Substitutions in an antibody Fv modelled against a ubiquitin-like protein

The target was a ubiquitin-like domain-containing protein from Thermoplasmata.

Target sequence: MVRFTLKNITRDFSIRMDMPGDESIMEIRDTVEDYWGETDIVLVKDYYLLDFEKTVGEELADGDLVEIIPDPSMLRTSLYQVSER

Starting Fv, with heavy (HC) and light (LC) chains each numbered sequentially: VH: DVQLQESGPSLVKPSQTLSLTCSVTGDSVSSGSWSWIRKFPGNRLEYMGYVRSDGRASYNPSLKSRISITRDTSKNQYYLDLNSVTTEDTATYYCANGSLEYWGQGTLVTVSA VL: DIVLTQSPATLSVTPGNSVSLSCRASQSIIFVLHWYQQKSHESPRLLIKFTSILNSGIPSRFSGSGSGTDFTLSINSVETEDFGMYFCQQSYKFPRTFGGGTKLEIK

Predicted complex (target, then binder):
């Protein structure tokens, strides 16, 4: 299990997350949609974009802060290719 | 409020190891990531690297494995060691959090014979 | 490494006028660019994150725009406390890199 804070900058609100390390980063995005109805977002740690194709254990560690940033519409088409650069 | 403060020697001789401490208050060094940055004469900023919440570190390749960033969670401090310094390592050294939102005051380190 | 090129190197302005500072990246950084102010004898202060998001406590006369490789910091009605150095910083690819800076000085 990886324990981290998920901060929604737009709502000035944070929640504590506790996720299996083999869980997909995409599941964090799905959680944001379920709880806040926000869909056009990116997730960042230390202002680096998280790779939705990687796992929680690969990208995050205990005590990390993950922030939700609004995704500009033209960014969505290239986001899943960032990690291949 | 997160506050960071650098401490260490202001003068280091060539070939020695530059060692600096960052003392953190208002947050835990075991939470999040913690960075070192330096500013050379002439206003060029260089990101040196960081230590993660799990204790692993990542370094700018430009430092060619001369760099080590470690932490002591019981003291709420993290450290920079830069080996085999030359006069080209003369700079103001800053500690900062992982996102570079919060910075220390900076400490000038001069490398001179 | 991603190179950030700032222009102009120096910008002289009379207080009350507006200015724009340029930052260009050597490759696309989509919108992952941040702006800092540094006054003499101070540490850098984060102004704008992710191209256009104003950091907490920063006056609304500061704004940011751009995407891809071309980014702009705008200061509407410059005040005397705004003079100093301005740096852009990208966190799209490790290692983070900074621009060479623009000095904003009184005309």
């Amino acid at each position: 299990m990886v324990r981290f804070t998920l901060k929604n900058i737009t709502r000035d609100f944070s929640i504590r997350m506790d996720m299996p390390g083999d869980e997909s980063i995409m599941e964090i995005r799905d959680t944001v949609e379920d709880y806040w109805g926000e869909t056009d977002i990116v997730l960042v740690k230390d202002y680096y974009l998280l790779d939705f194709e990687k796992t929680v254990g690969e990208e995050l560690a205990d005590g990390d802060l993950v922030e939700i940033i609004p995704d500009p519409s033209m960014l969505r088409t290239s986001l899943y290719q960032v990690s291949e650069r | 409020d997160v506050q960071l403060q650098e401490s260490g020697p202001s003068l280091v001789k060539p070939s020695q190891t530059l060692s600096l401490t960052c003392s953190v208050t208002g947050d835990s060094v075991s939470s999040g990531s913690w960075s070192w940055i330096r500013k050379f004469p002439g206003n060029r900023l260089e990101y040196m690297g960081y230590v993660r919440s799990d204790g692993r570190a990542s370094y700018n390749p430009s430092l060619k494995s001369r760099i080590s960033i470690t932490r002591d969670t019981s003291k709420n401090q993290y450290y920079l060691d830069l080996n085999s310094v030359t006069t080209e390592d003369t700079a103001t050294y800053y500690c900062a959090n992982g996102s570079l939102e919060y910075w220390g005051q900076g400490t000038l380190v001069t490398v001179s014979a | 490494d991603i190179v950030l090129t700032q222009s102009p190197a120096t910008l002289s302005v009379t207080p009350g006028n507006s200015v724009s500072l340029s930052c260009r990246a050597s490759q696309s950084i989509i919108f992952v660019l941040h702006w800092y102010q540094q006054k003499s004898h101070e540490s850098p202060r984060l102004l704008i994150k992710f191209t256009s998001i104003l950091n907490s406590g920063i006056p609304s006369r500061f704004s940011g725009s751009g995407s891809g490789t071309d980014f702009t910091l705008s200061i509407n009605s410059v005040e005397t406390e705004d003079f100093g150095m301005y740096f852009c910083q990208q966190s799209y690819k490790f290692p983070r890199t900074f621009g060479g800076g623009t000095k904003l000085e009184i005309k």

All structures and effects described here were predicted, and none rests on a binding measurement.

The first design combined LC S52I in CDR-L2 with LC K93S in CDR-L3. LC S52 had no stable target contact, and LC K93 only grazed target Y48. When these substitutions were introduced into the starting Fv, predicted binding improved greatly, and both were kept. LC I52 packed against target P72 and L75, while LC S93 remained marginal. The pose shifted, with LC F31 replacing LC Y92 against target L49. The new hydrophobic contact was the likeliest source of the gain, although neither substitution was tested alone.

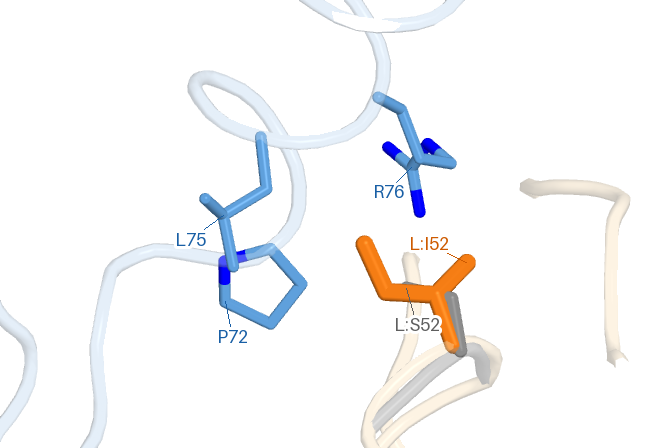
LC S52I near target P72, L75 and R76, with the old binder laid onto the new pose (old side chain gray, new orange, target residues blue). The close-ups each come from a single predicted structure, whose polar contacts are dashed; only those that persist from model to model count as bonds in the text.

The next design added LC F31Y in CDR-L1 and LC I52L. LC F31 had packed on target L49 and P72, and LC I52 on P72 and L75. With this pair, the modelled complex was tighter, and it became the best design so far. LC Y31 extended its packing to target S73, whereas LC L52 retained only L75. The tyrosine's longer reach may have outweighed that loss.

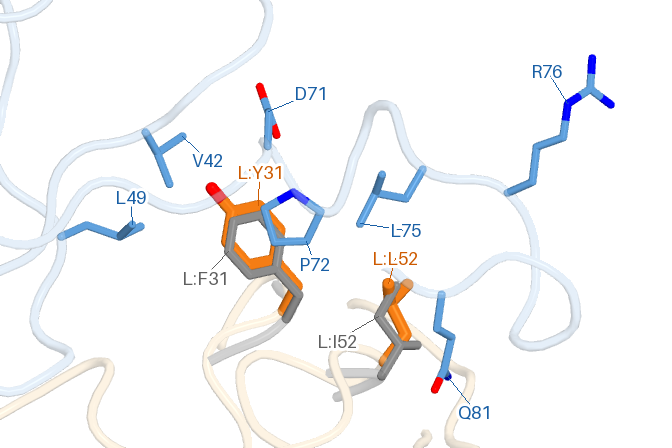
LC F31Y and LC I52L near target L49, P72 and L75.

HC S99K, LC N55D and LC S91Y followed. HC S99, in CDR-H3, had packed on target D46 and Y47, and LC N55 had no steady contact. LC S91, in CDR-L3, had hydrogen-bonded to the backbone of target Y47 and packed on Y47 and Y48. The effect was a sharp drop in predicted affinity, and the set was discarded. HC K99 formed a salt bridge with target E67, LC D55 made only glancing contacts, and HC E101 and LC H34 gained hydrogen bonds to Y47. However, LC Y91 kept only the Y48 packing, which LC R96 lost. A bulky ring at LC 91 probably disturbed the fit around the two target tyrosines.

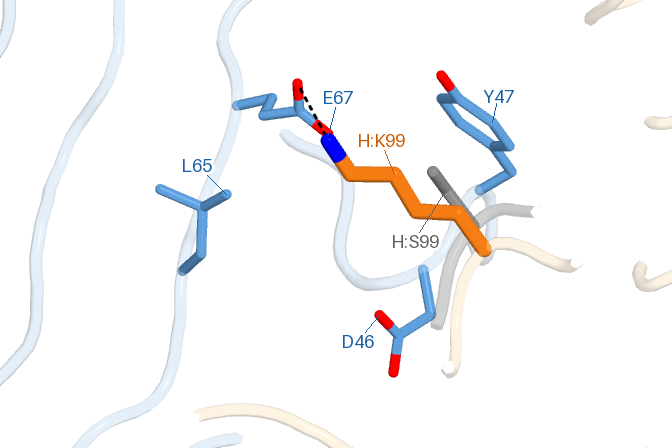
HC S99K near target D46, Y47 and E67.

Another design combined HC E101G, LC S56G and LC S91K. HC E101 had lain near the like-charged target E67, LC S56 had no stable contact, and LC S91 had engaged target Y47 and Y48. When these entered the best design so far, predicted binding declined steeply, and none was kept. No reliable pose emerged. Any relief of charge repulsion was perhaps overwhelmed by placing a long, charged lysine in the serine's close-fitting site.

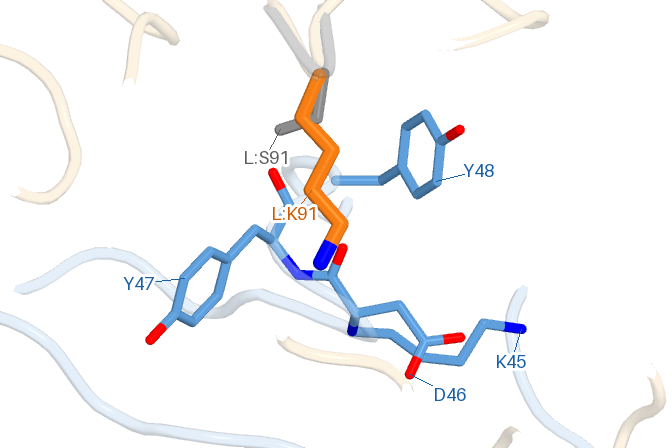
LC S91K near target D46, Y47 and Y48, with the variant laid onto the earlier design's pose.

HC S33H was tested with LC L52I and LC I53K. HC S33, in CDR-H1, had hydrogen-bonded to target D46, and both LC residues had packed on target L75. With these substitutions, the complex was predicted to be much weaker, and they were dropped. The Fv could not be placed with confidence. Since isoleucine had already been accommodated at LC 52, the bulkier histidine or the lysine beside a hydrophobic residue seemed the likelier cause.

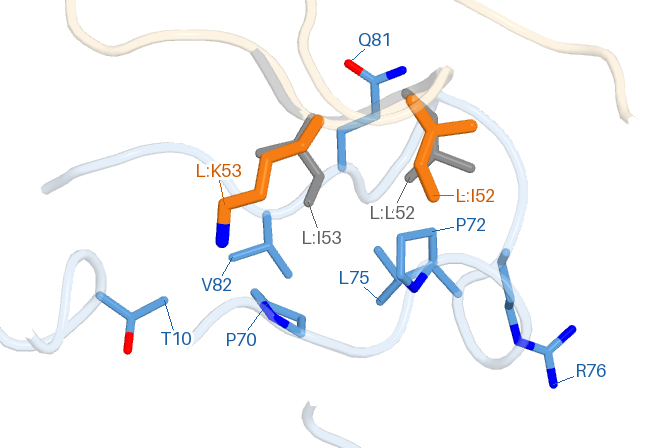
LC L52I and LC I53K near target P72, L75 and R76, with the variant laid onto the earlier design's pose.

HC R52P and HC S53D, in CDR-H2, were combined with LC S93R. HC R52 had brushed target A61, and LC S93 target Y48. HC S53 had packed on target G63 and hydrogen-bonded to D64 and the D62 backbone. These changes lowered predicted affinity greatly and were not retained. HC D53 lost the serine's contacts and sat near the like-charged D64, while HC G32 lost its backbone hydrogen bond to G63. The other new residues made no lasting contact. Repulsion, perhaps with distortion from the proline, plausibly loosened the hold on this acidic loop, despite new LC hydrogen bonds elsewhere.

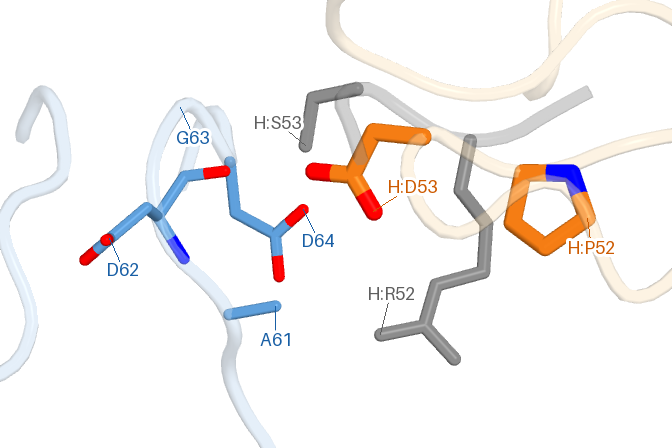
HC S53D and HC R52P near target A61, D62, G63 and D64.

The following design paired LC N55K, at a position without steady contact, with LC S91D, which replaced the serine against target Y47 and Y48. On their introduction, predicted binding fell sharply, so the best design so far stood. The pose was too uncertain to assign contacts. An aspartate would be costly to bury beside the tyrosines and might also have been repelled by target D46.

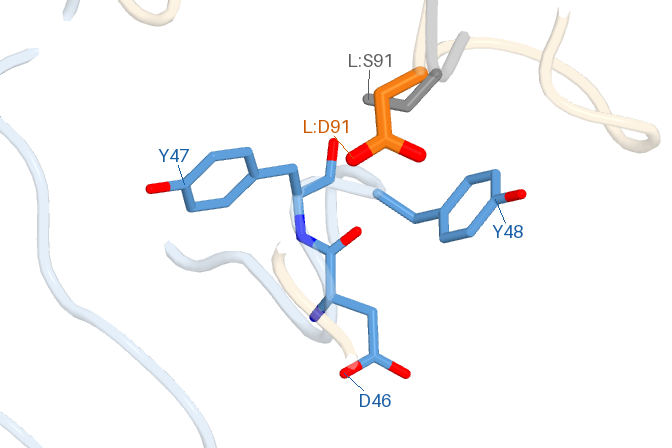
LC S91D near target D46, Y47 and Y48, with the variant laid onto the earlier design's pose.

HC G98H was then paired with LC R96N. HC G98, in CDR-H3, had lightly touched target D46, while LC R96, in CDR-L3, had hydrogen-bonded to the D46 backbone and packed on Y48. The resulting complex was computed to be far weaker, and the pair was set aside. No dependable pose was found. Asparagine may have been too short to replace the arginine, and histidine too large for the glycine's space.

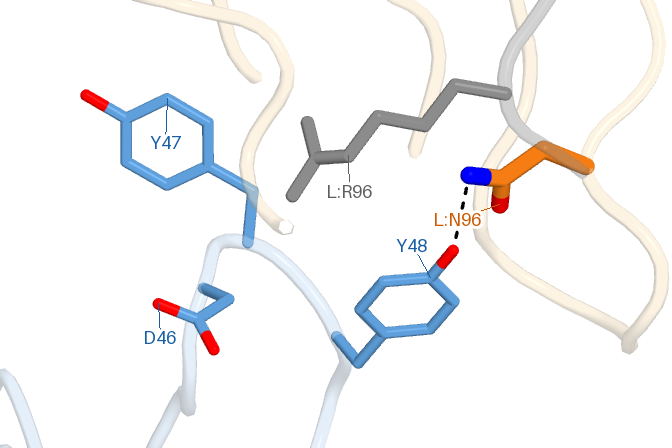
LC R96N near target D46, Y47 and Y48.

LC Y31W and LC L54G came next. LC Y31 had packed on target L49, P72 and S73, and LC L54, in CDR-L2, had skimmed target V82. Together they left predicted affinity about unchanged and were not adopted. LC W31 exchanged S73 for V42, and LC G54 formed backbone hydrogen bonds with target L79 and Q81. Further hydrogen bonds appeared, but LC I53 lost its packing on L75. LC 31 thus seemed to tolerate a larger aromatic ring, while the extra bonds to the target's C-terminal tail brought no net benefit.

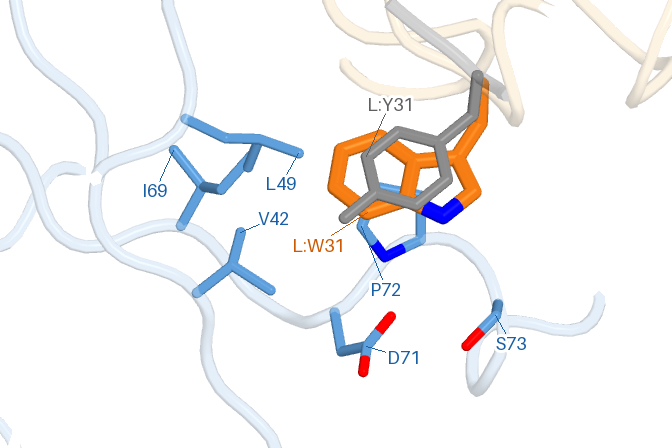
LC Y31W near target V42, L49, P72 and S73.

HC S33N and LC L52K altered the residues that had bonded to target D46 and packed on target L75, respectively. When they were introduced into the best design so far, predicted binding declined, and both were abandoned. HC N33 kept the D46 hydrogen bond. LC K52 still packed on L75 and added hydrogen bonds to L75, S78 and L79, but HC S53 lost its contacts with target G63 and D64. Gains along the tail apparently failed to offset the weakened hold on the acidic loop.

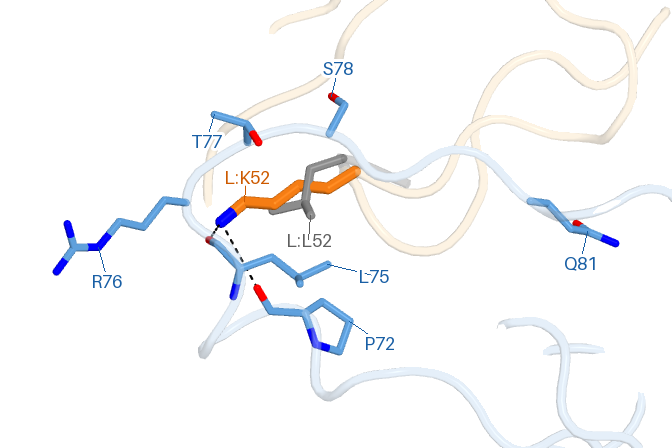
LC L52K near target P72, L75 and S78.

A further design combined HC S31L in CDR-H1, HC R52S and LC L52I. HC S31 and HC R52 had only grazed target G63 and A61, respectively, and LC L52 had packed on target L75. With these substitutions, the predicted complex was tighter, and this became the best design so far. HC L31 packed on G63, HC S52 made no steady contact, and LC I52 regained P72 alongside L75. Added nonpolar packing at both ends of the interface was a plausible explanation, though the contributions could not be separated.

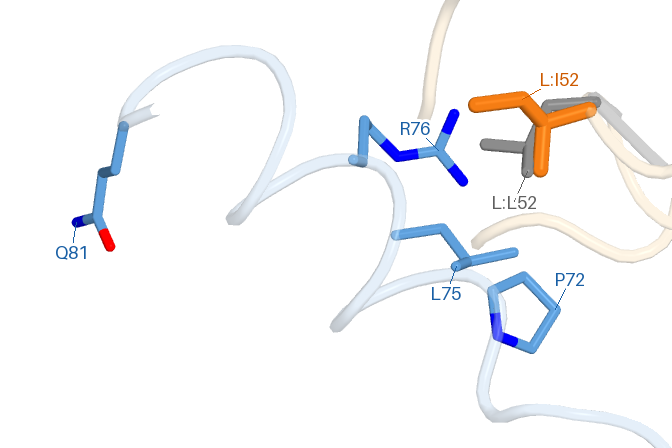
LC L52I near target P72, L75 and R76.

LC F50I, LC S93I and LC R96K were tried on that background. LC F50, in CDR-L2, had packed on target V44, Y47, I69 and P72. LC S93 had brushed target Y48, and LC R96 had engaged Y48 and the D46 backbone. The effect was a large loss of predicted affinity, and none was carried forward. LC I93 and LC K96 reproduced the earlier contacts, but LC I50 no longer reached V44, and framework residue LC L46 lost target Y47. Isoleucine probably filled this hydrophobic surface less well than the flat phenyl ring.

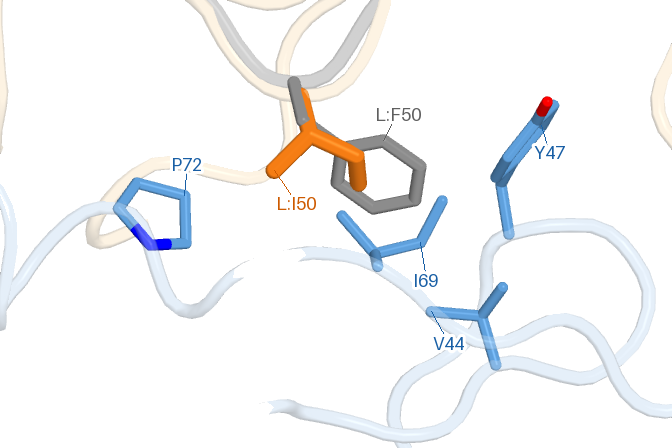
LC F50I near target V44, Y47, I69 and P72.

HC S33N reappeared with HC S53Q and LC S93L. The replaced serines had, respectively, bonded to target D46, engaged target D62 to D64, and grazed target Y48. When these entered the best design so far, predicted binding worsened markedly, and they were discarded. HC N33 kept its bond and LC L93 stayed peripheral, but HC Q53 retained only D64. HC G32 lost its bond to target G63, and LC S91 its packing on Y47, although LC R96 gained a hydrogen bond to Y48. The longer amides may have held the HC away from the acidic loop.

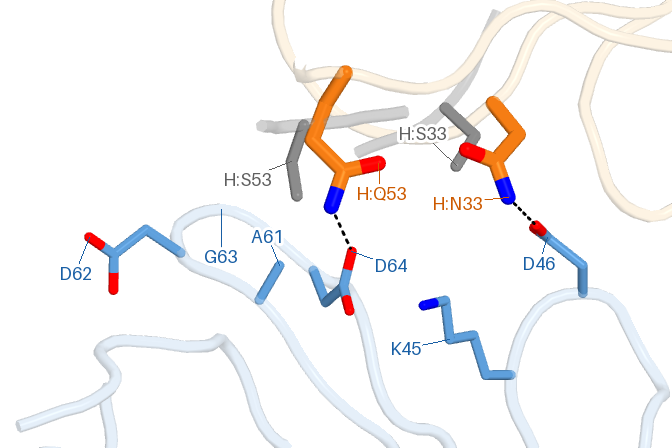
HC S53Q and HC S33N near target D46, D62, G63 and D64.

HC G98L was combined with LC Y31P. The glycine had lain lightly against target D46, and the tyrosine had covered target L49, P72 and S73. With this pair, the modelled complex was much weaker, and neither was kept. No trustworthy pose was obtained. Proline removed the aromatic surface and could have bent CDR-L1, while leucine, like histidine earlier, may have crowded HC 98.

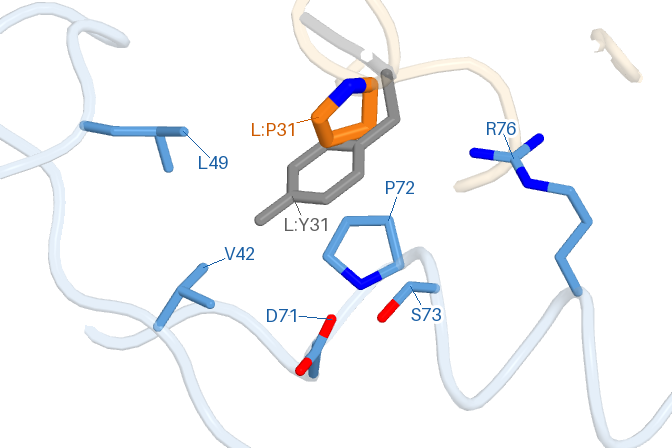
LC Y31P near target L49, P72 and S73, with the variant laid onto the earlier design's pose.

LC F50Y and LC S91V changed the ring lying on target V44, Y47, I69 and P72 and the serine engaging target Y47 and Y48. They reduced predicted affinity substantially and were not retained. Without a credible pose, contacts could not explain the loss. The added hydroxyl at LC 50 may have been poorly accommodated, or the branched valine may have fitted badly at LC 91.

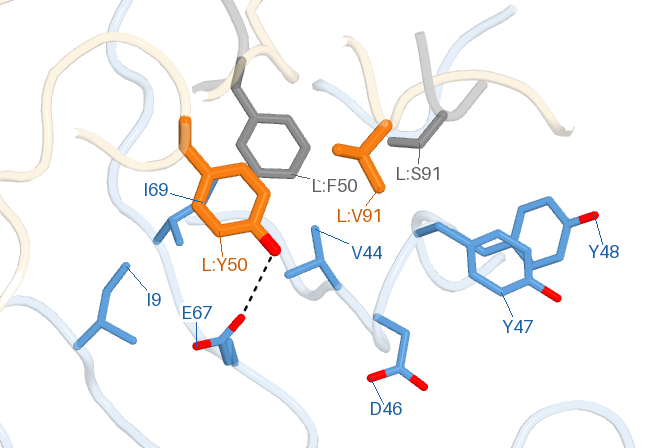
LC F50Y and LC S91V near target V44, Y47, Y48 and I69.

The best design overall carried HC S31L and R52S together with LC F31Y, S52I and K93S. It had a confidently modelled interface and was predicted to bind far better than the starting Fv.

Final sequences: VH: DVQLQESGPSLVKPSQTLSLTCSVTGDSVSLGSWSWIRKFPGNRLEYMGYVSSDGRASYNPSLKSRISITRDTSKNQYYLDLNSVTTEDTATYYCANGSLEYWGQGTLVTVSA VL: DIVLTQSPATLSVTPGNSVSLSCRASQSIIYVLHWYQQKSHESPRLLIKFTIILNSGIPSRFSGSGSGTDFTLSINSVETEDFGMYFCQQSYSFPRTFGGGTKLEIK

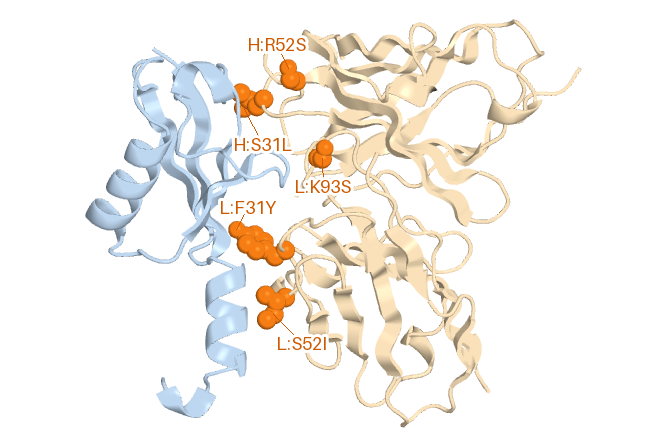
The whole final complex, with the target pale blue, the binder pale orange and side chains differing from the start as orange spheres.

Overall, the predictions favored preserving the fit around target D46, Y47 and Y48, with serine at LC 91 and HC 33, small residues at HC 98 and 99, and a long basic residue at LC 96. On the target's hydrophobic surface, they favored phenylalanine at LC 50 against V44 and I69, an aromatic ring at LC 31 against L49 and P72, and an aliphatic residue at LC 52 against L75. The target loop from D62 to D64 was best served by serine at HC 53, the backbone bond from HC G32 and leucine at HC 31. Because substitutions always came in groups, these preferences remained inferences. The predictions argued against replacing LC S91, enlarging HC G98, placing proline at LC 31, putting acidic or longer residues at HC 53, and trading these contacts for hydrogen bonds to the target's tail.